The binder, a nanobody, covered a surface made mostly of β-strands and their adjoining loops on an IraD/Gp25-like domain-containing protein from Trinickia. The patch mixed charged side chains, small hydrophobic ones and exposed backbone.

Target sequence: MLVDNDFLGRGWSFPIGLSTSGRLRWSTGEEKIRQSILIILRTVPGERVLMPTFGCRLGELVFAPDSNATRALAQAYVNEALRLWEPRIEPPAVTVDVDPKAPNVLQIAIDYVVRTTNRAGNLVYPFYLK

Starting nanobody: DVQLQASGGGSVQAGGSLRLSCVASQNISDFRTLGWYRQVPGSQRERVALINKTWIEYAGSVEGRFTISRDNAKNSIYLQMNNLKPEDSAVYYCRAVGSFAYWGQGTQVTVSS

In silico complex, binder last:
């Protein structure tokens, strides 16, 4: 089974066993980038024994009040983490808002461009306070 | 292919104003993010201003002096630059990001002291 995932540059290959359905994985690398972003944001530094600096400092804000300062820190922490751990994207545009109907949730919007394909991606990551 | 045509650059004395325009070859409502970047020779392009449907972001060095705007009817984005400083001298590029990212050709802004 061969996977069409060489775009990640990992060098692993599977035997040829392509689906006869013709399922294309053109977005496999982009899906993996999206998954990588989510994993980075959810991982607390120190959580991975072999990579103790991996992750995002968002967890430091879990007991912080919803304030402009907290939102600025969230933006800074997300930018820092993605710059360090997701080199396949250009520096993203990160905005942090609060839905008035859910004031304990920071809605973190991330707009990014994949360097190798020049394709844009976006996602919204909810971060729950307290 | 999307084409972006930037214009409005020129020379101005410090304290002056310029308005940059960028016209897109397709509806700018098709793009998620529009913006202006600038580059001084020998440096990387730096982000100056971004606009999408829900937010606007400025670089700290231009906040309060520069205003980005869009006009969907004219397929255009603008950068109004007030109180210009010599440090603002650069080639300015517009950018549109939809499914892909596109750059315009640059327009030179020169601010003399």
């Amino acid at each position: 089974m061969l996977v069409d995932n060489d775009f990640l540059g990992r060098g692993w290959s599977f035997p040829i066993g392509l689906s006869t359905s013709g399922r294309l994985r053109w977005s496999t690398g982009e899906e993996k980038i999206r998954q990588s972003i989510l994993i980075i944001l959810r991982t607390v530094p120190g959580e991975r024994v072999l990579m103790p600096t991996f992750g995002c400092r968002l967890g430091e804000l879990v007991f912080a009040p919803d304030s402009n300062a907290t939102r600025a820190l969230a933006q800074a922490y997300v930018n820092e983490a993605l710059r360090l751990w997701e080199p396949r994207i250009e520096p993203p545009a990160v905005t942090v808002d609060v839905d008035p109907k859910a004031p304990n949730v920071l809605q973190i919007a991330i707009d990014y461009v994949v360097r190798t394909t020049n394709r844009a991606g976006n996602l919204v990551y909810p971060f729950y306070l307290k | 292919d999307v084409q972006l045509q930037a214009s409005g650059g020129g020379s101005v004395q410090a304290g002056g104003s310029l308005r940059l325009s960028c016209v897109a070859s397709q509806n700018i409502s098709d793009f998620r993010t529009l913006g202006w970047y600038r580059q001084v020779p020998g440096s990387q392009r730096e982000r100056v201003a971004l606009i999408n449907k829900t937010w606007i972001e400025y670089a700290g060095s231009v906040e309060g002096r520069f205003t980005i705007s869009r006009d969907n009817a004219k397929n255009s984005i603008y950068l109004q630059m007030n109180n210009l400083k010599p440090e603002d001298s650069a080639v300015y590029y517009c950018r549109a990001v939809g499914s892909f990212a596109y750059w315009g050709q640059g327009t030179q802004v020169t601010v003399s002291s």

Nothing here was measured: every structure and every effect on binding is a prediction. Residues are numbered sequentially along each chain, not by an antibody scheme. Each step made a swap in the template, the best design up to that point, and was judged against it.

## Step 1: R95E

R95E, in the binder's CDR3, was predicted to impair binding severely. The arginine had formed a salt bridge with target E90, and with glutamate the nanobody could not be placed reliably. Reversing the charge probably turned an attraction into a repulsion.

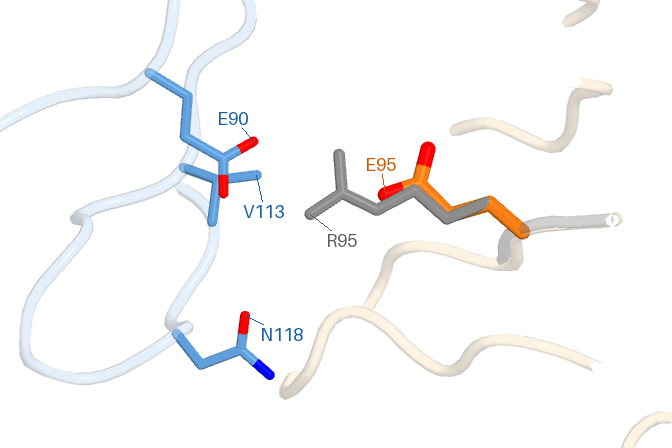
R95E overlaid on the earlier pose, with the old side chain in gray, the new one in orange, and target E90, V113 and N118 in blue. The close-ups each come from a single predicted structure, whose polar contacts are dashed; a bond that most other predictions lack is treated as absent in the text.

## Step 2: R95H

R95H was also predicted to impair binding greatly, leaving no dependable model of the complex. Histidine is shorter than arginine and mostly uncharged at neutral pH, so it was unlikely to replace the bridge to target E90.

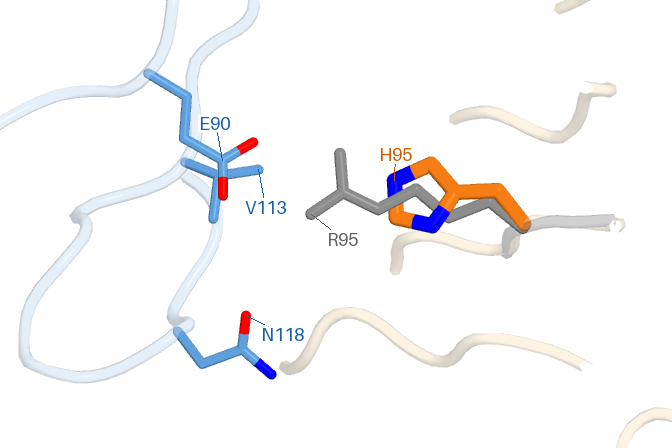
R95H overlaid on the earlier pose, near target E90, V113 and N118.

## Step 3: R95Y

With R95Y, predicted binding was heavily impaired and the binder's position became uncertain. Tyrosine offered a bulky ring but no positive charge to pair with target E90. The starting design remained the template.

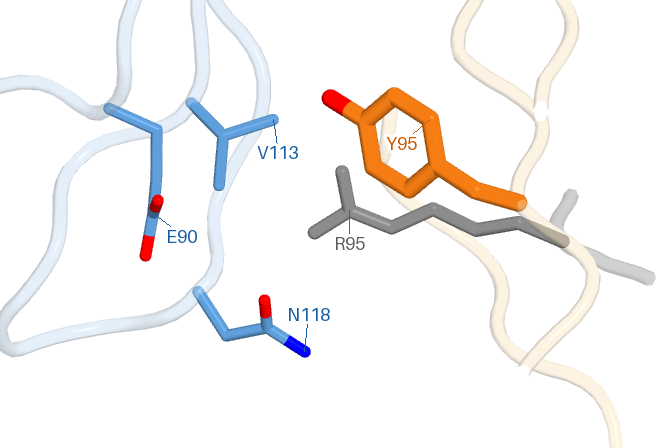
R95Y with target E90, V113 and N118.

## Step 4: S99E

The CDR3 swap S99E was predicted to improve binding. Serine had contributed only a main-chain hydrogen bond to the backbone of target A120. Glutamate kept that bond, lay against target R119 and formed a salt bridge with it, which likely explained the gain. S99E entered the template.

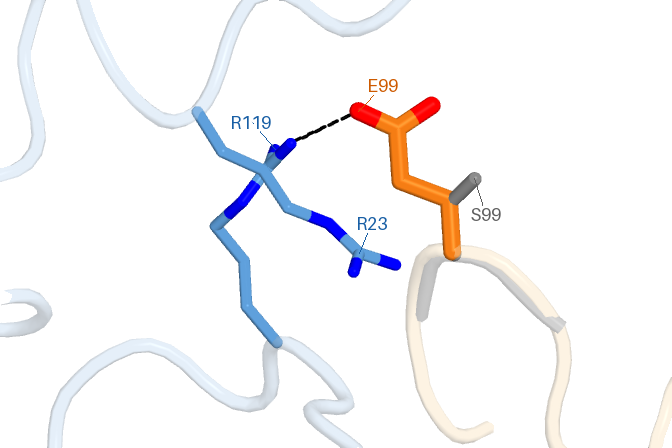
S99E with target R23 and R119.

## Step 5: F100I

F100I, next along CDR3, was predicted to leave binding about the same. Phenylalanine had rested on target R119, and isoleucine touched both N118 and R119. Binder L50 and V97 gained packing on target A93 and V113, respectively, but binder R32 stopped packing on target D111 and binder E99 lost its salt bridge. These changes may have cancelled out, and the swap was not kept.

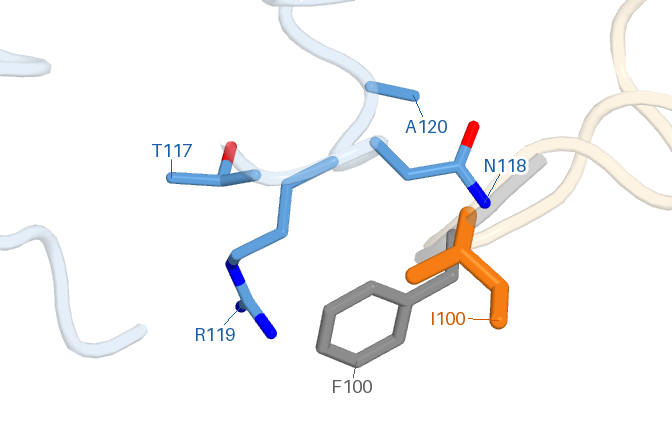
F100I beside target T117, N118, R119 and A120.

## Step 6: R32K

In CDR1, R32K was predicted to impair binding. Arginine had packed against target D111 and N122 while forming a salt bridge with D111. Lysine retained only the bridge, and a hydrogen bond from the backbone of binder A101 to target N118 also disappeared. Charge alone seemed insufficient, perhaps because lysine lacks arginine's broad, flat end for packing.

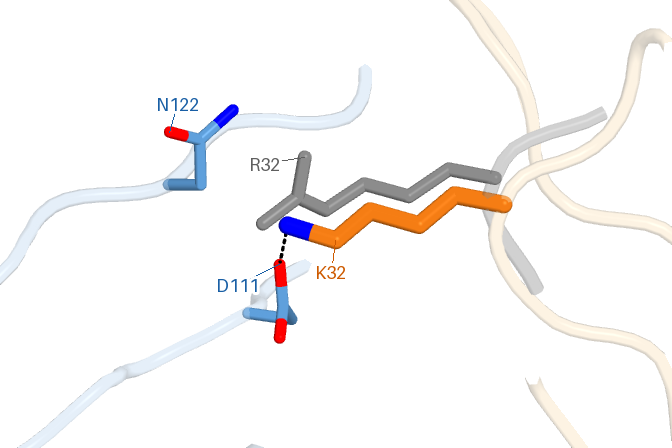
R32K with target D111 and N122.

## Step 7: R95S

R95S was predicted to impair binding, though less than the earlier swaps at this position. Serine lost the bridge to target E90 and found no lasting partner. Binder Y37 gained packing and a hydrogen bond at target P91, and binder L50 settled against target A93. These apparently did not offset the missing bridge and the lost contacts of binder R32 with target N122 and of the binder A101 backbone with the target N118 side chain.

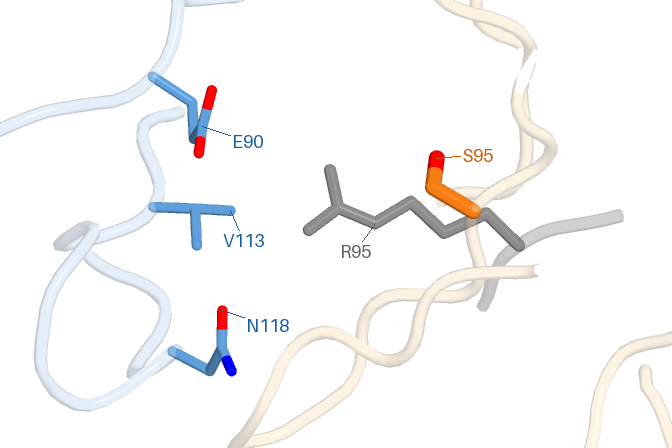
R95S near target E90, V113 and N118.

## Step 8: R32Y

A large impairment of binding was predicted for R32Y, and no trustworthy arrangement of the two proteins emerged. Tyrosine could not reproduce the salt bridge to target D111, and its rigid ring may have fitted poorly where arginine had lain against D111 and N122.

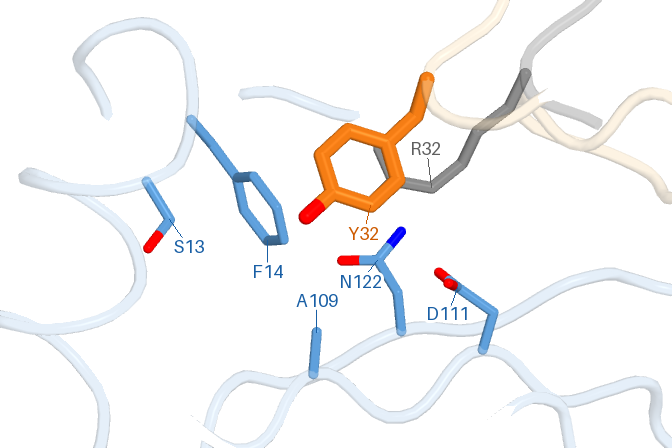
R32Y among target S13, F14, A109, D111 and N122.

## Step 9: L50E

L50E, in CDR2, was predicted to impair binding sharply. Leucine had only grazed target A93, yet the variant could not be positioned with confidence. Losing so light a contact hardly explained the result; the cost may have come from burying a charge beside a nonpolar residue.

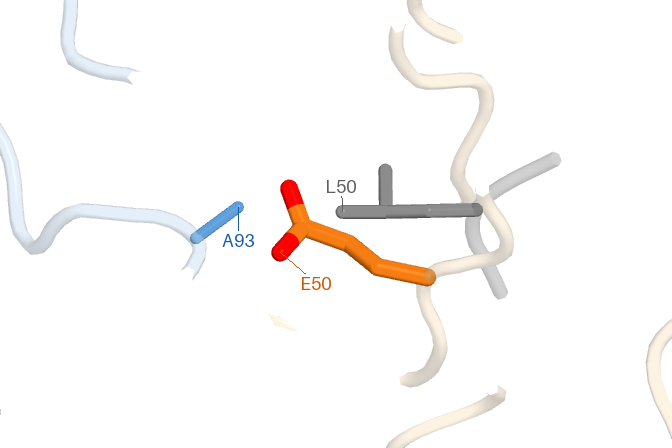
L50E beside target A93.

## Step 10: R95N

Predicted binding was impaired by R95N. Like serine, asparagine gave up the bridge to target E90 and made no stable contact, while binder Y37 and L50 engaged target P91 and A93. Binder R32 lost its packing on target D111 and N122, and binder A101 lost a hydrogen bond to target N118. Small neutral side chains seemed less disruptive here than rings or an acid, but none matched arginine.

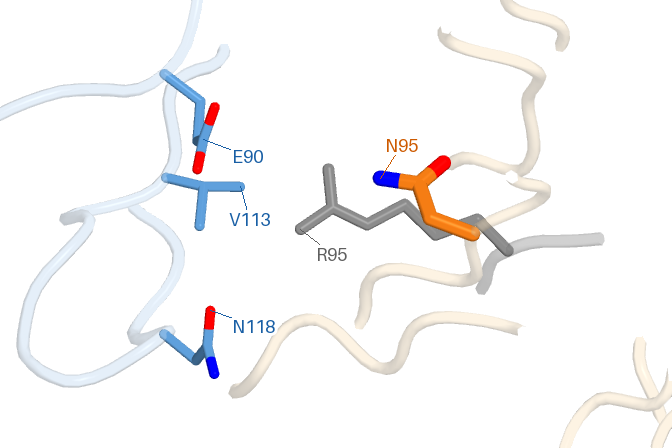
R95N with target E90, V113 and N118.

## Step 11: V97A

The CDR3 swap V97A was predicted to impair binding greatly. In the template, valine made only glancing contact with target V113 and A120, but with alanine the modelled complex was unreliable. The branched side chain may have filled space or supported the shape of CDR3, which its direct contacts alone would not reveal.

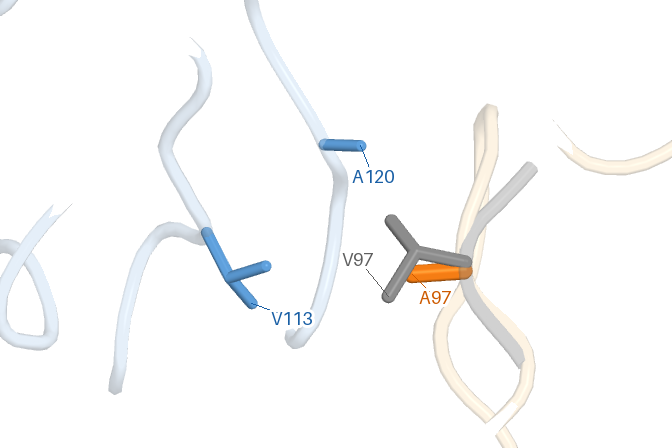
V97A overlaid on the earlier pose, with target V113 and A120.

## Step 12: W55Q

Little change in binding was predicted for W55Q in CDR2. Glutamine preserved tryptophan's packing on target T95 and added a hydrogen bond to it. Binder N52 also picked up contacts with target A93 and D111, and binder V97 packed against target V113. The new contacts may have compensated for the missing ring, but the template kept W55.

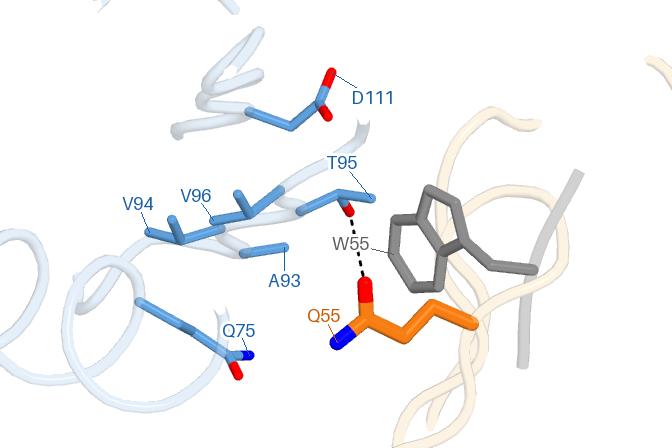
W55Q with target Q75, A93, V94, T95, V96 and D111.

## Step 13: R32S

R32S was predicted to impair binding severely. Serine had no persistent contact with the target, so both the salt bridge to D111 and the packing on D111 and N122 were gone. The milder loss with lysine, which had kept the bridge, suggested that both charge and packing mattered.

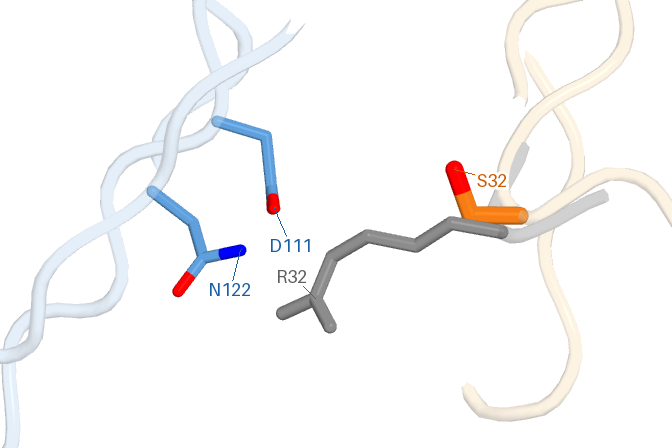
R32S near target D111 and N122.

## Step 14: F100N

For F100N, the prediction was strongly impaired binding. Phenylalanine had leaned on target R119, whereas the asparagine variant had no well-defined placement. Since isoleucine had been tolerated, the position probably needed hydrophobic bulk, which a small amide could not supply.

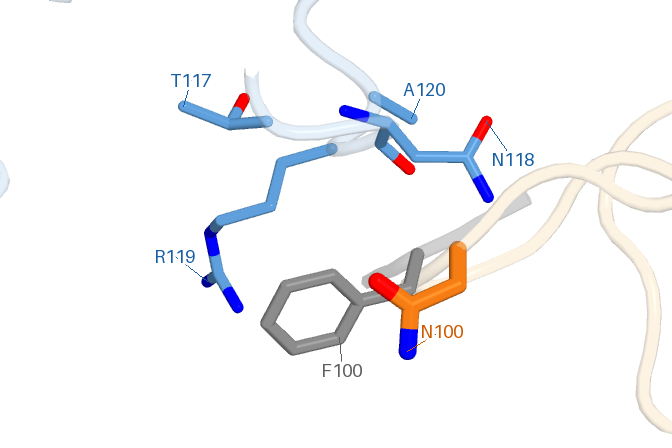
F100N beside target T117, N118, R119 and A120.

## Step 15: F100Y

F100Y left predicted binding essentially unchanged. Tyrosine lay against target R119 as phenylalanine had, and its hydroxyl gained no target partner. This again fitted a need for a large, mostly nonpolar side chain. F100 stayed in the template.

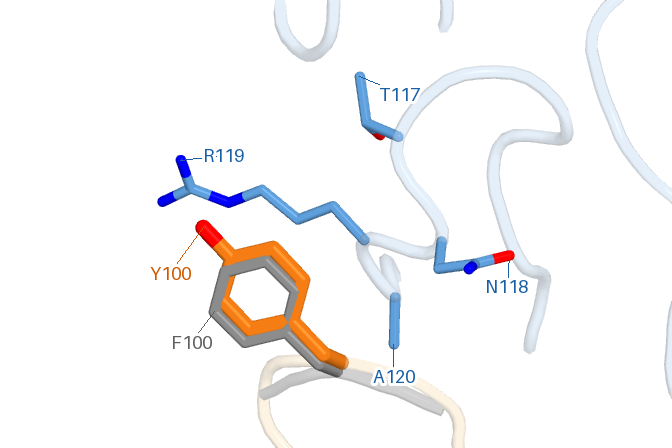
F100Y with target T117, N118, R119 and A120.

## Step 16: E57Q

E57Q, in CDR2, was predicted to improve binding. Glutamate had merely brushed target Q75, while glutamine formed a hydrogen bond with the backbone of target V94. The two are similar in size, but the amide can donate a hydrogen bond and is easier to bury, which plausibly suited this strand. E57Q joined S99E in the template.

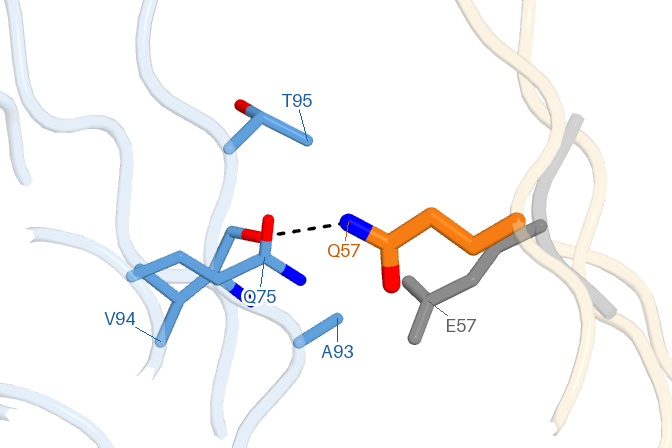
E57Q with target Q75, A93, V94 and T95.

## Step 17: V97I

Improved binding was predicted for V97I, and the swap was kept. Valine packed against target V113 in this template, and isoleucine did the same, although a hydrogen bond from the backbone of binder A101 to target N118 was lost. No new contact accounted for the gain. The extra carbon may have filled the space better, consistent with the large loss on shrinking to alanine.

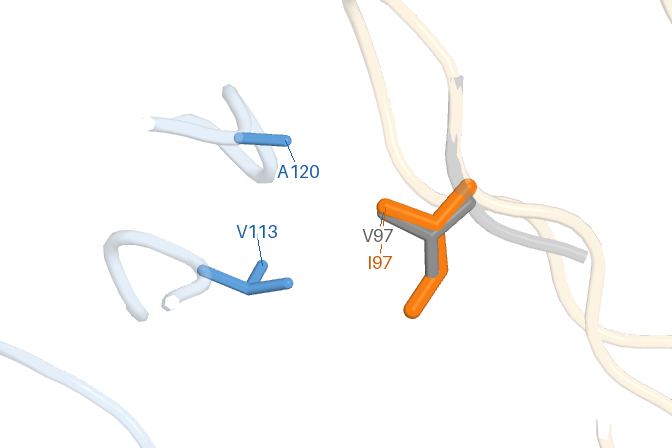
V97I beside target V113 and A120.

## The resulting design

The best design carried E57Q+V97I+S99E. Together these swaps were predicted to improve binding greatly over the starting nanobody, and the interface was modelled with confidence.

Final sequence: DVQLQASGGGSVQAGGSLRLSCVASQNISDFRTLGWYRQVPGSQRERVALINKTWIQYAGSVEGRFTISRDNAKNSIYLQMNNLKPEDSAVYYCRAIGEFAYWGQGTQVTVSS

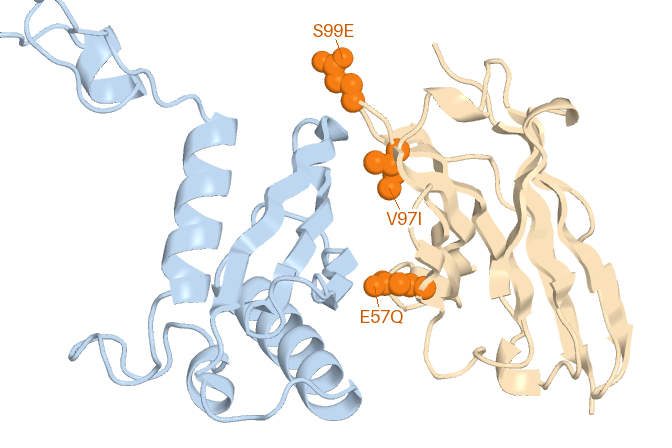
The whole final complex, with the target in pale blue, the binder in pale orange and the side chains of E57Q+V97I+S99E as orange spheres.

## What the target wanted from a binder

The predictions favored matching the target's charges with long side chains: binder R95 for target E90, binder R32 for target D111 and N122, and binder E99 for target R119. Around these they favored hydrophobic bulk, with isoleucine at binder position 97 against target V113, and phenylalanine, tyrosine or isoleucine at position 100 against target R119.

The target's backbone supplied further anchors. It paired with the main chain of binder E99 and A101 at target A120 and N118, with binder framework residue R47 at target P91 and P92, and with binder Q57 at target V94. Binder position 55, over target T95, accepted either tryptophan or glutamine.

The predictions argued against replacing binder R32 or R95, even with lysine in the case of R32. They also disfavored an acid at binder position 50 or 57, a smaller side chain at 97, and a small polar one at 100.